Substitutions in a minibinder against UPF0251 protein US69_C0009G0017

The binder covered a largely nonpolar surface of UPF0251 protein US69_C0009G0017, from the bacterial candidate phyla. Helices, adjoining strands and loops of the target formed this surface, with charged residues along its edge.

Target sequence: MVRPKKPRIMQGCPQAVFFKPQGIPLRLLEEITILPDEFEAIRLYDVLEYDQKQAAATMNISQPTFARLIQRAHQKVGAALILGKAIKIEQTLE

Starting binder, 86 residues: MKDVEELIKEAAEELIEAIKKDAEKAGDKDKAKIAIKAIKKFGKIGIDYAKKLSPEEYEKFKKNYPNFKELMLEFAEALAESAKKS

The two are predicted to dock like this:
């Protein structure tokens, strides 16, 4: 029988990386979440420079599905960077 | 507007230079290469997005330019760290 430890608050968010722009009141701050599949799509296409056919095959999805995924991911990235939104990156849990 | 494109290009160049400097001093060169690729791609994504801005959104971007640079660097570094996993 294990009791919870008293100080639980310092552990933060173990599954996400979060970036917040400065100087924006929290009540006005919008947030964009990059999902694990969106993050993987960006990694394959933009960083590893796979073409869409190769990236789709790696993720075991169709090329049209990959095209929509990467387009959505790029839209989110552009909006966050240009409009000054917080970025939350969800990590894969296993 | 061409001013936004120039601002984004300047941000990307500034960040790339800083990443190279850190890598030369005591950094991880492989991570730096990946981060630089990401910065270049995010610059292009940002420029493409900025072409669709209203005048009001354009003025907001100019006021938030330091935040743009910080977010671009942080996201690029997150990608670089993730890409080092196989």
């Amino acid at each position: 029988m294990v009791r919870p430890k008293k100080p639980r608050i310092m552990q933060g968010c173990p599954q996400a990386v979060f970036f917040k722009p400065q100087g924006i009141p929290l009540r006005l701050l919008e947030e964009i979440t990059i999902l694990p599949d969106e993050f993987e799509a960006i990694r394959l296409y933009d960083v590893l420079e796979y073409d869409q056919k190769q990236a789709a095959a790696t993720m075991n999805i169709s090329q049209p599905t990959f095209a929509r995924l990467i387009q959505r991911a790029h839209q989110k990235v552009g909006a966050a960077l240009i409009l000054g939104k917080a970025i939350k990156i969800e990590q894969t849990l296993e | 507007m061409k001013d936004v494109e120039e601002l984004i290009k300047e941000a990307a160049e500034e960040l790339i230079e800083a990443i190279k400097k850190d890598a030369e001093k005591a950094g991880d060169k492989d991570k730096a290469k990946i981060a630089i690729k990401a910065i270049k791609k995010f610059g292009k994504i940002g420029i493409d997005y900025a072409k669709k801005l209203s005048p009001e959104e354009y003025e907001k971007f100019k006021k938030n330019y330091p935040n743009f640079k910080e977010l671009m660097l942080e996201f690029a570094e997150a990608l670089a760290e993730s890409a080092k996993k196989s």

The binder met the target mainly through its second and third helices. Each variant was built on the running best, initially the starting design, and compared with it. Nothing here was measured; all structures and outcomes were computed.

1. Introducing A78M into the binder left its predicted affinity essentially unchanged. In helix 3, Ala78 had touched target Phe19, and the longer methionine also reached target Phe39 and Ile89, while binder Ala83 lost target Arg43. There was evidently room for a larger nonpolar side chain, but no net benefit, so alanine stayed.

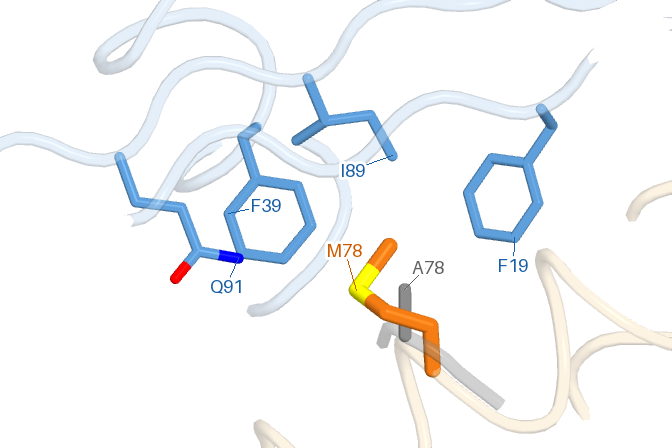
A78M near target Phe19, Phe39 and Ile89, with the old side chain gray, the new one orange and target residues blue. Each close-up shows one of several predicted models, with close polar atoms joined by dashes; the text goes by what most predictions agree on, which may be fewer bonds.

2. Status of K41R/Y49F/E74L: predicted affinity retained from the running best. In binder helix 2, Arg41 added a salt bridge to target Asp46, against which lysine had only packed, and Phe49 kept the tyrosine's contacts with target Gly78, Ala79, Ile82 and Leu83. In helix 3, Leu74 lay against target Phe19, as glutamate had. The salt bridge brought no overall gain in this combination, and the set was dropped.

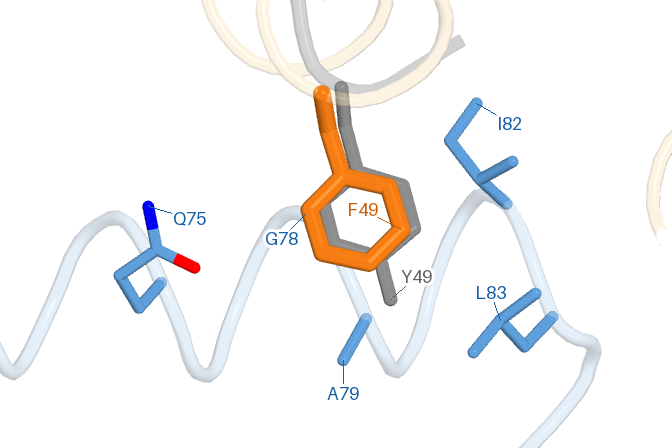
Y49F beside target Gly78, Ala79, Ile82 and Leu83.

3. The change to L79F made the binder's modelled hold neither tighter nor looser. Like leucine, the helix 3 phenylalanine packed against target Phe39, Ile42, Arg43 and Val47. Its neighbors rearranged: binder Phe42 traded target Val77 and Leu81 for Ile42, and binder Phe75 lost target Phe39. The ring seemed to redistribute the packing without improving it, and leucine was kept.

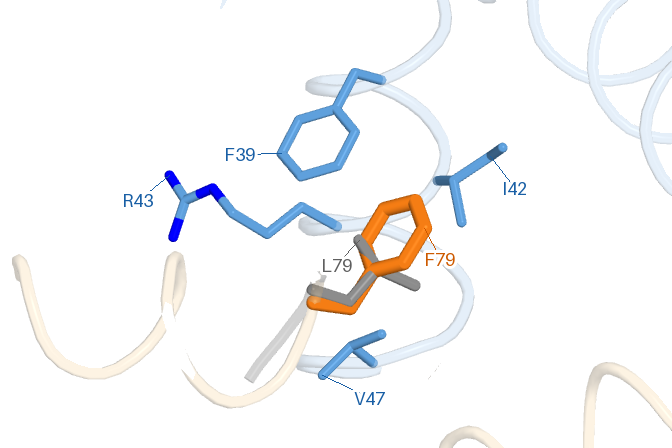
L79F among target Phe39, Ile42, Arg43 and Val47.

4. The binder carrying A83Y matched the running best in predicted binding. Near the end of helix 3, tyrosine contacted target Leu48 in place of the alanine's partner, Arg43, and binder Phe75 lost target Ile87. This peripheral site apparently tolerated bulk without rewarding it. The substitution was not adopted.

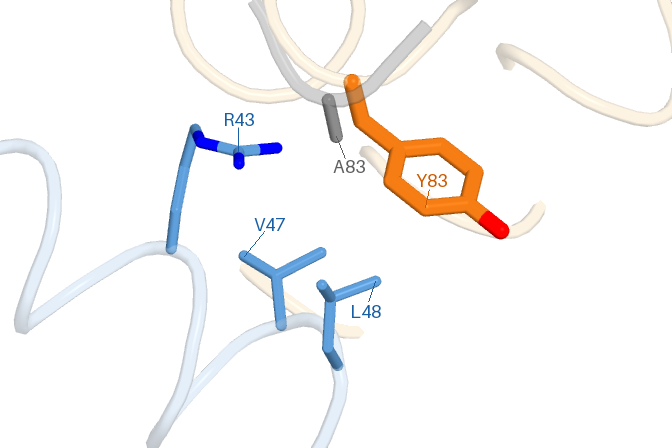
A83Y near target Arg43, Val47 and Leu48.

5. Introducing K37A/F68V/F75H sharply decreased the predicted affinity. In binder helix 3, Phe68 had packed against target Leu81 and Ile82, whereas valine only grazed Leu81. Binder Phe75 had sat among target Phe39, Val77, Ile87 and Ile89; the more polar histidine kept only Ile87 of these and added Phe19. Binder Lys37, in helix 2, had made only glancing contacts. Weakened nonpolar packing was the likeliest cause, although no substitution was tested alone. The variant was discarded.

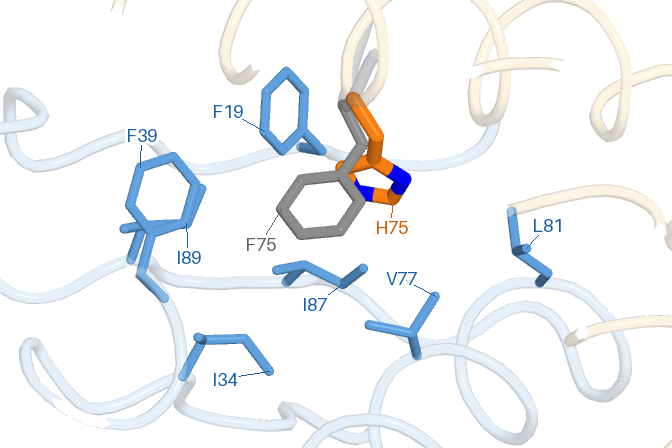
F75H among target Phe19, Phe39, Val77, Ile87 and Ile89.

6. Status of K25R: computed affinity about level with the running best. Neither lysine nor arginine at this helix 1 position touched the target steadily, consistent with little effect from exchanging one positive side chain for another. Lysine remained.

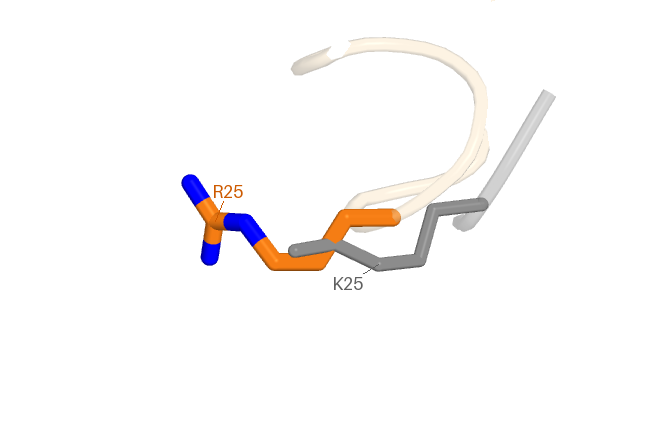
K25R, with no target residue close enough to be drawn.

7. With N67H, the predicted hold on the target was no tighter or looser. Histidine in binder helix 3 reproduced the asparagine's packing against target Pro21 and Gln22 and its hydrogen bond to the Gln22 backbone. Either polar side chain appeared to suit this loop, and the running best stood.

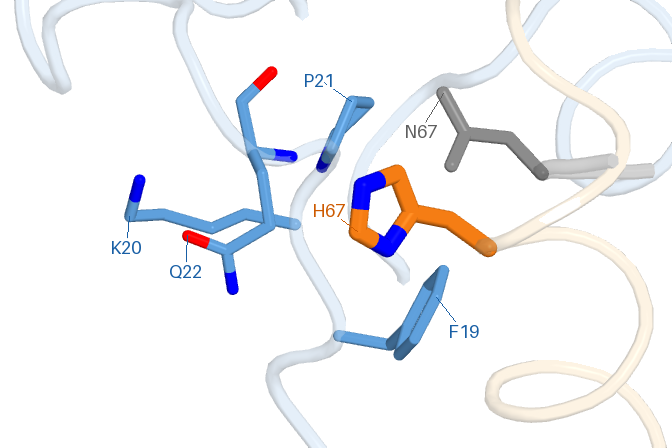
N67H beside target Pro21 and Gln22.

8. The binder carrying Y49F/N67T/E74L was predicted to bind about as well as the running best. Binder Phe49 kept the tyrosine's partners and added target Gln75, while Leu74 stayed on target Phe19. Thr67 retained target Pro21 but lost Gln22, including the hydrogen bond. Binder Glu70 took up a bond to that backbone, and binder Lys41 formed a salt bridge with target Glu49, which may have compensated. Nothing was carried forward.

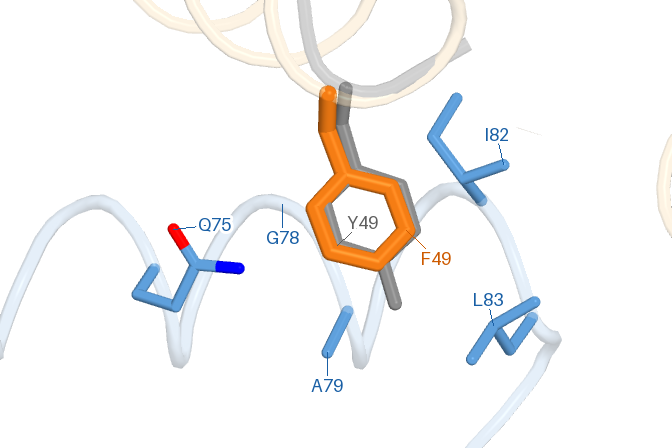
Y49F with target Gln75, Gly78, Ala79, Ile82 and Leu83.

9. Introducing I8A/I45M/F68D greatly decreased the modelled affinity. Shortening Ile8 in binder helix 1 removed its contact with target Ile82, while Met45 in helix 2 preserved the isoleucine's packing against target His74 and Val77. Asp68 only brushed the target, placing a charge where phenylalanine had covered target Leu81 and Ile82. Binder Leu53 and Glu57 also lost target Ile82 and Leu83, respectively. Uncovering this nonpolar patch probably drove the decline, though the substitutions were not separated. All were rejected.

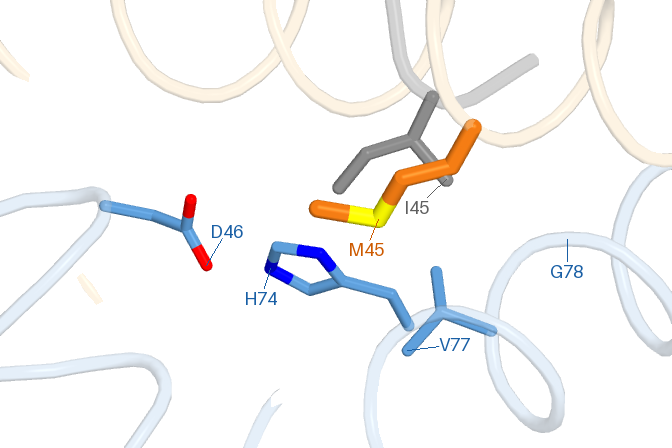
I45M near target His74 and Val77.

10. Status of E13K: predicted affinity effectively the same as the running best. This helix 1 position made no steady target contact with either side chain, which probably explained why reversing its charge mattered so little. Glutamate was kept.

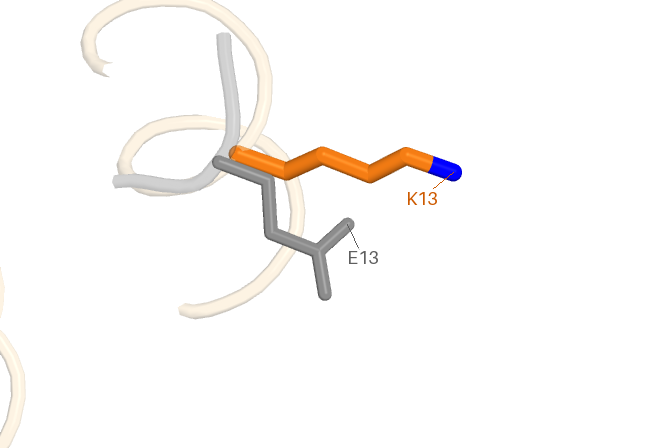
E13K, with no target residue near enough to appear.

11. Changing the binder by I36V/E74D/S82A neither tightened nor loosened its computed hold. Position 36 in helix 2 stayed clear of the target. In helix 3, Asp74 still touched target Phe19, and Ala82 replaced serine against target Phe39. The serine hydroxyl thus seemed dispensable, but the starting design remained the running best.

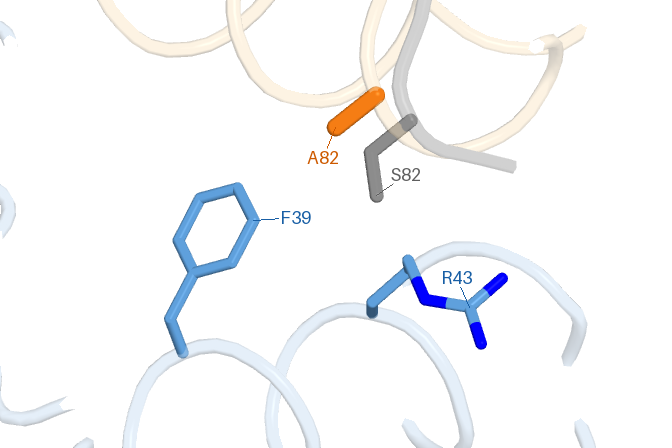
S82A beside target Phe39 and Arg43.

12. The binder carrying K41R/G46S/E74N outperformed the running best in predicted binding. Binder Arg41 again formed the salt bridge to target Asp46 that lysine had lacked. In helix 2, Ser46 packed against target Ile82, which glycine had scarcely reached; serine also generally suits a helix better. Binder Asn74 kept the contact with target Phe19 while shedding a negative charge, and binder Asn67 lost its packing against target Gln22. Arg41 had brought no gain in variant 2, and no substitution could be credited alone. All three were carried forward in the new running best.

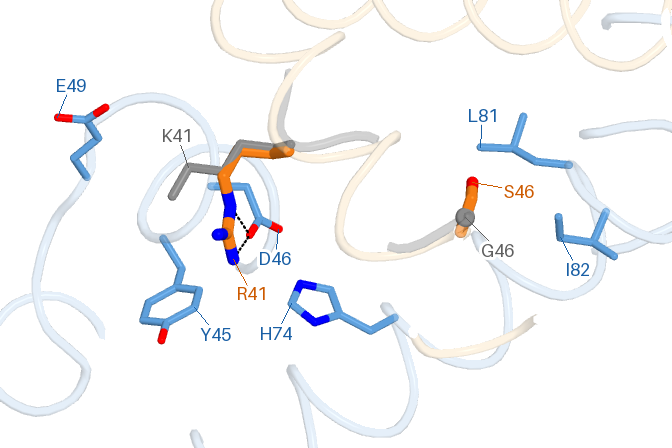
K41R and G46S near target Asp46, Glu49, Leu81 and Ile82.

13. Introducing F42W/L53K/A83M decreased the predicted affinity. In binder helix 2, Trp42 kept target Val77, gained Ile42 and hydrogen-bonded to Asp46, but gave up Leu81. In the following binder loop, Lys53 lost the leucine's contact with target Ile82. Binder Met83 extended from target Arg43 to Val47 and Leu48, while binder Phe75 and Leu79 lost some of their packing. The new contacts apparently did not offset the disturbed nonpolar ones, and the set was discarded.

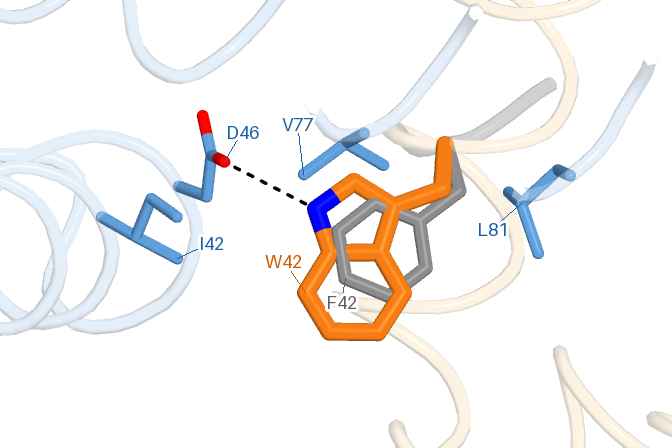
F42W among target Ile42, Asp46, Val77 and Leu81.

14. Status of S46Y/N74Y/E81Y: predicted affinity greatly diminished versus the running best. In helix 3, Tyr74 reached beyond target Phe19 to Ile89 and hydrogen-bonded to the backbone of Val17 and Phe18. Tyr81 touched target Met10 and Pro14, where glutamate had had no steady partner. However, binder Tyr46 left target Ile82 for Val77, Gly78 and Leu81, while binder Phe42 lost target Val77 and Leu81, and binder Ile45 lost Val77. Tyr46 may have crowded out its neighbors, though it was not tested alone. Despite its added contacts, the variant was dropped.

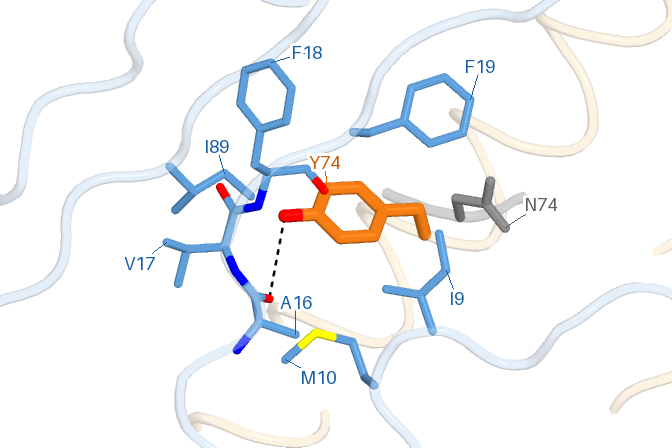
N74Y near target Val17, Phe18, Phe19 and Ile89.

15. The change to I34Y tightened the binder's predicted hold on the target. In helix 2, isoleucine had contacted target Val47, and tyrosine covered both Val47 and Leu48. Nearby, binder Lys37 gained packing and a salt bridge with target Glu49. This single substitution accounted for the gain, plausibly by shielding more nonpolar surface and helping to position the lysine. The variant became the running best.

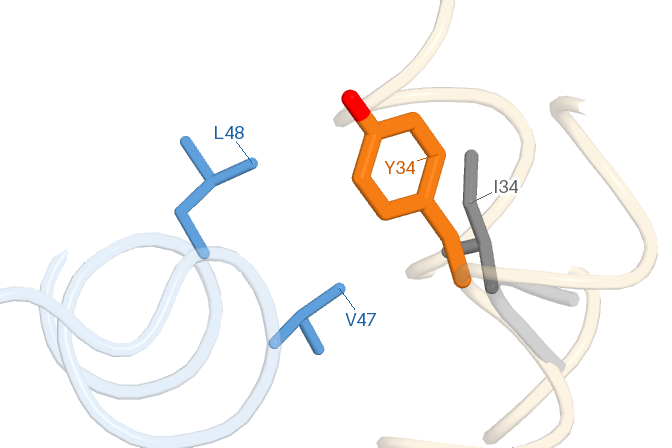
I34Y beside target Val47 and Leu48.

16. The binder carrying I19Y/F68Y/S82D underperformed the running best in predicted binding. Position 19 in helix 1 stayed out of steady contact, and Tyr68 retained the phenylalanine's packing against target Leu81 and Ile82. Binder Asp82 kept target Phe39 and formed a salt bridge with Arg43, but also lay close to the like charge of target Glu40. Binder Ile45 lost target Val77. Charge repulsion or a poorly accommodated hydroxyl could have contributed, but the contacts did not settle the cause. None of the set was kept.

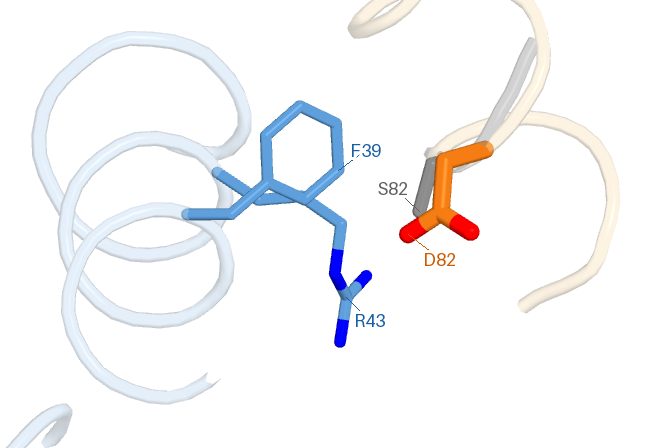
S82D beside target Phe39 and Arg43.

The best design overall was variant 15, carrying I34Y/K41R/G46S/E74N. It was predicted to bind far better than the starting design, and its interface was modelled with confidence.

Final binder sequence: MKDVEELIKEAAEELIEAIKKDAEKAGDKDKAKYAIKAIKRFGKISIDYAKKLSPEEYEKFKKNYPNFKELMLNFAEALAESAKKS

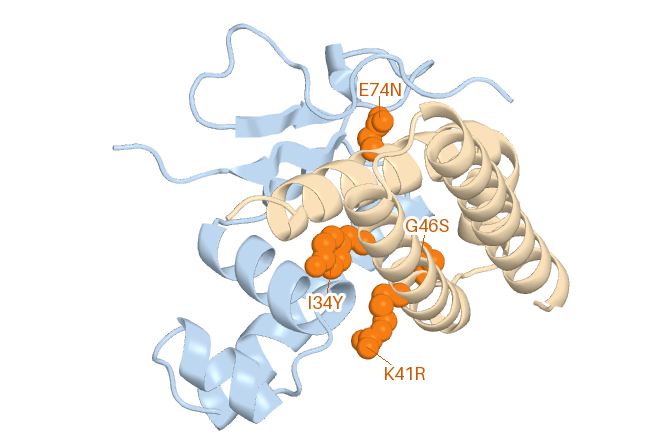
The final complex, with the target pale blue, the binder pale orange and side chains that differ from the start as orange spheres.

For this target, the predictions favor preserving a nonpolar core. Binder Phe75 and Leu79 fill the surface around target Phe39 and Ile42, while binder Phe42, Ile45, Tyr49, Leu53, Phe61 and Phe68 cover the target helix from His74 to Leu83. These sites appear to need aromatic or sizeable aliphatic side chains, with phenylalanine tolerated at 49 and 79. Binder Leu71 and Ala78 add nonpolar cover at target Phe19.

At the rim, the predictions favor tyrosine at binder position 34, over target Val47 and Leu48, the only gain traced to one substitution. The favored design also pairs binder Lys37 and Arg41 with target Glu49 and Asp46, and places a small serine at binder position 46 against target Ile82. Binder positions 67, 74 and 83 accepted several kinds of side chain.

On the evidence of combined substitutions, the predictions argue against small or charged residues at binder position 68, histidine at 75, lysine at 53, added bulk at 42 or 46, and aspartate at 82. Extra contacts, even hydrogen bonds, brought no predicted benefit when the existing nonpolar packing gave way.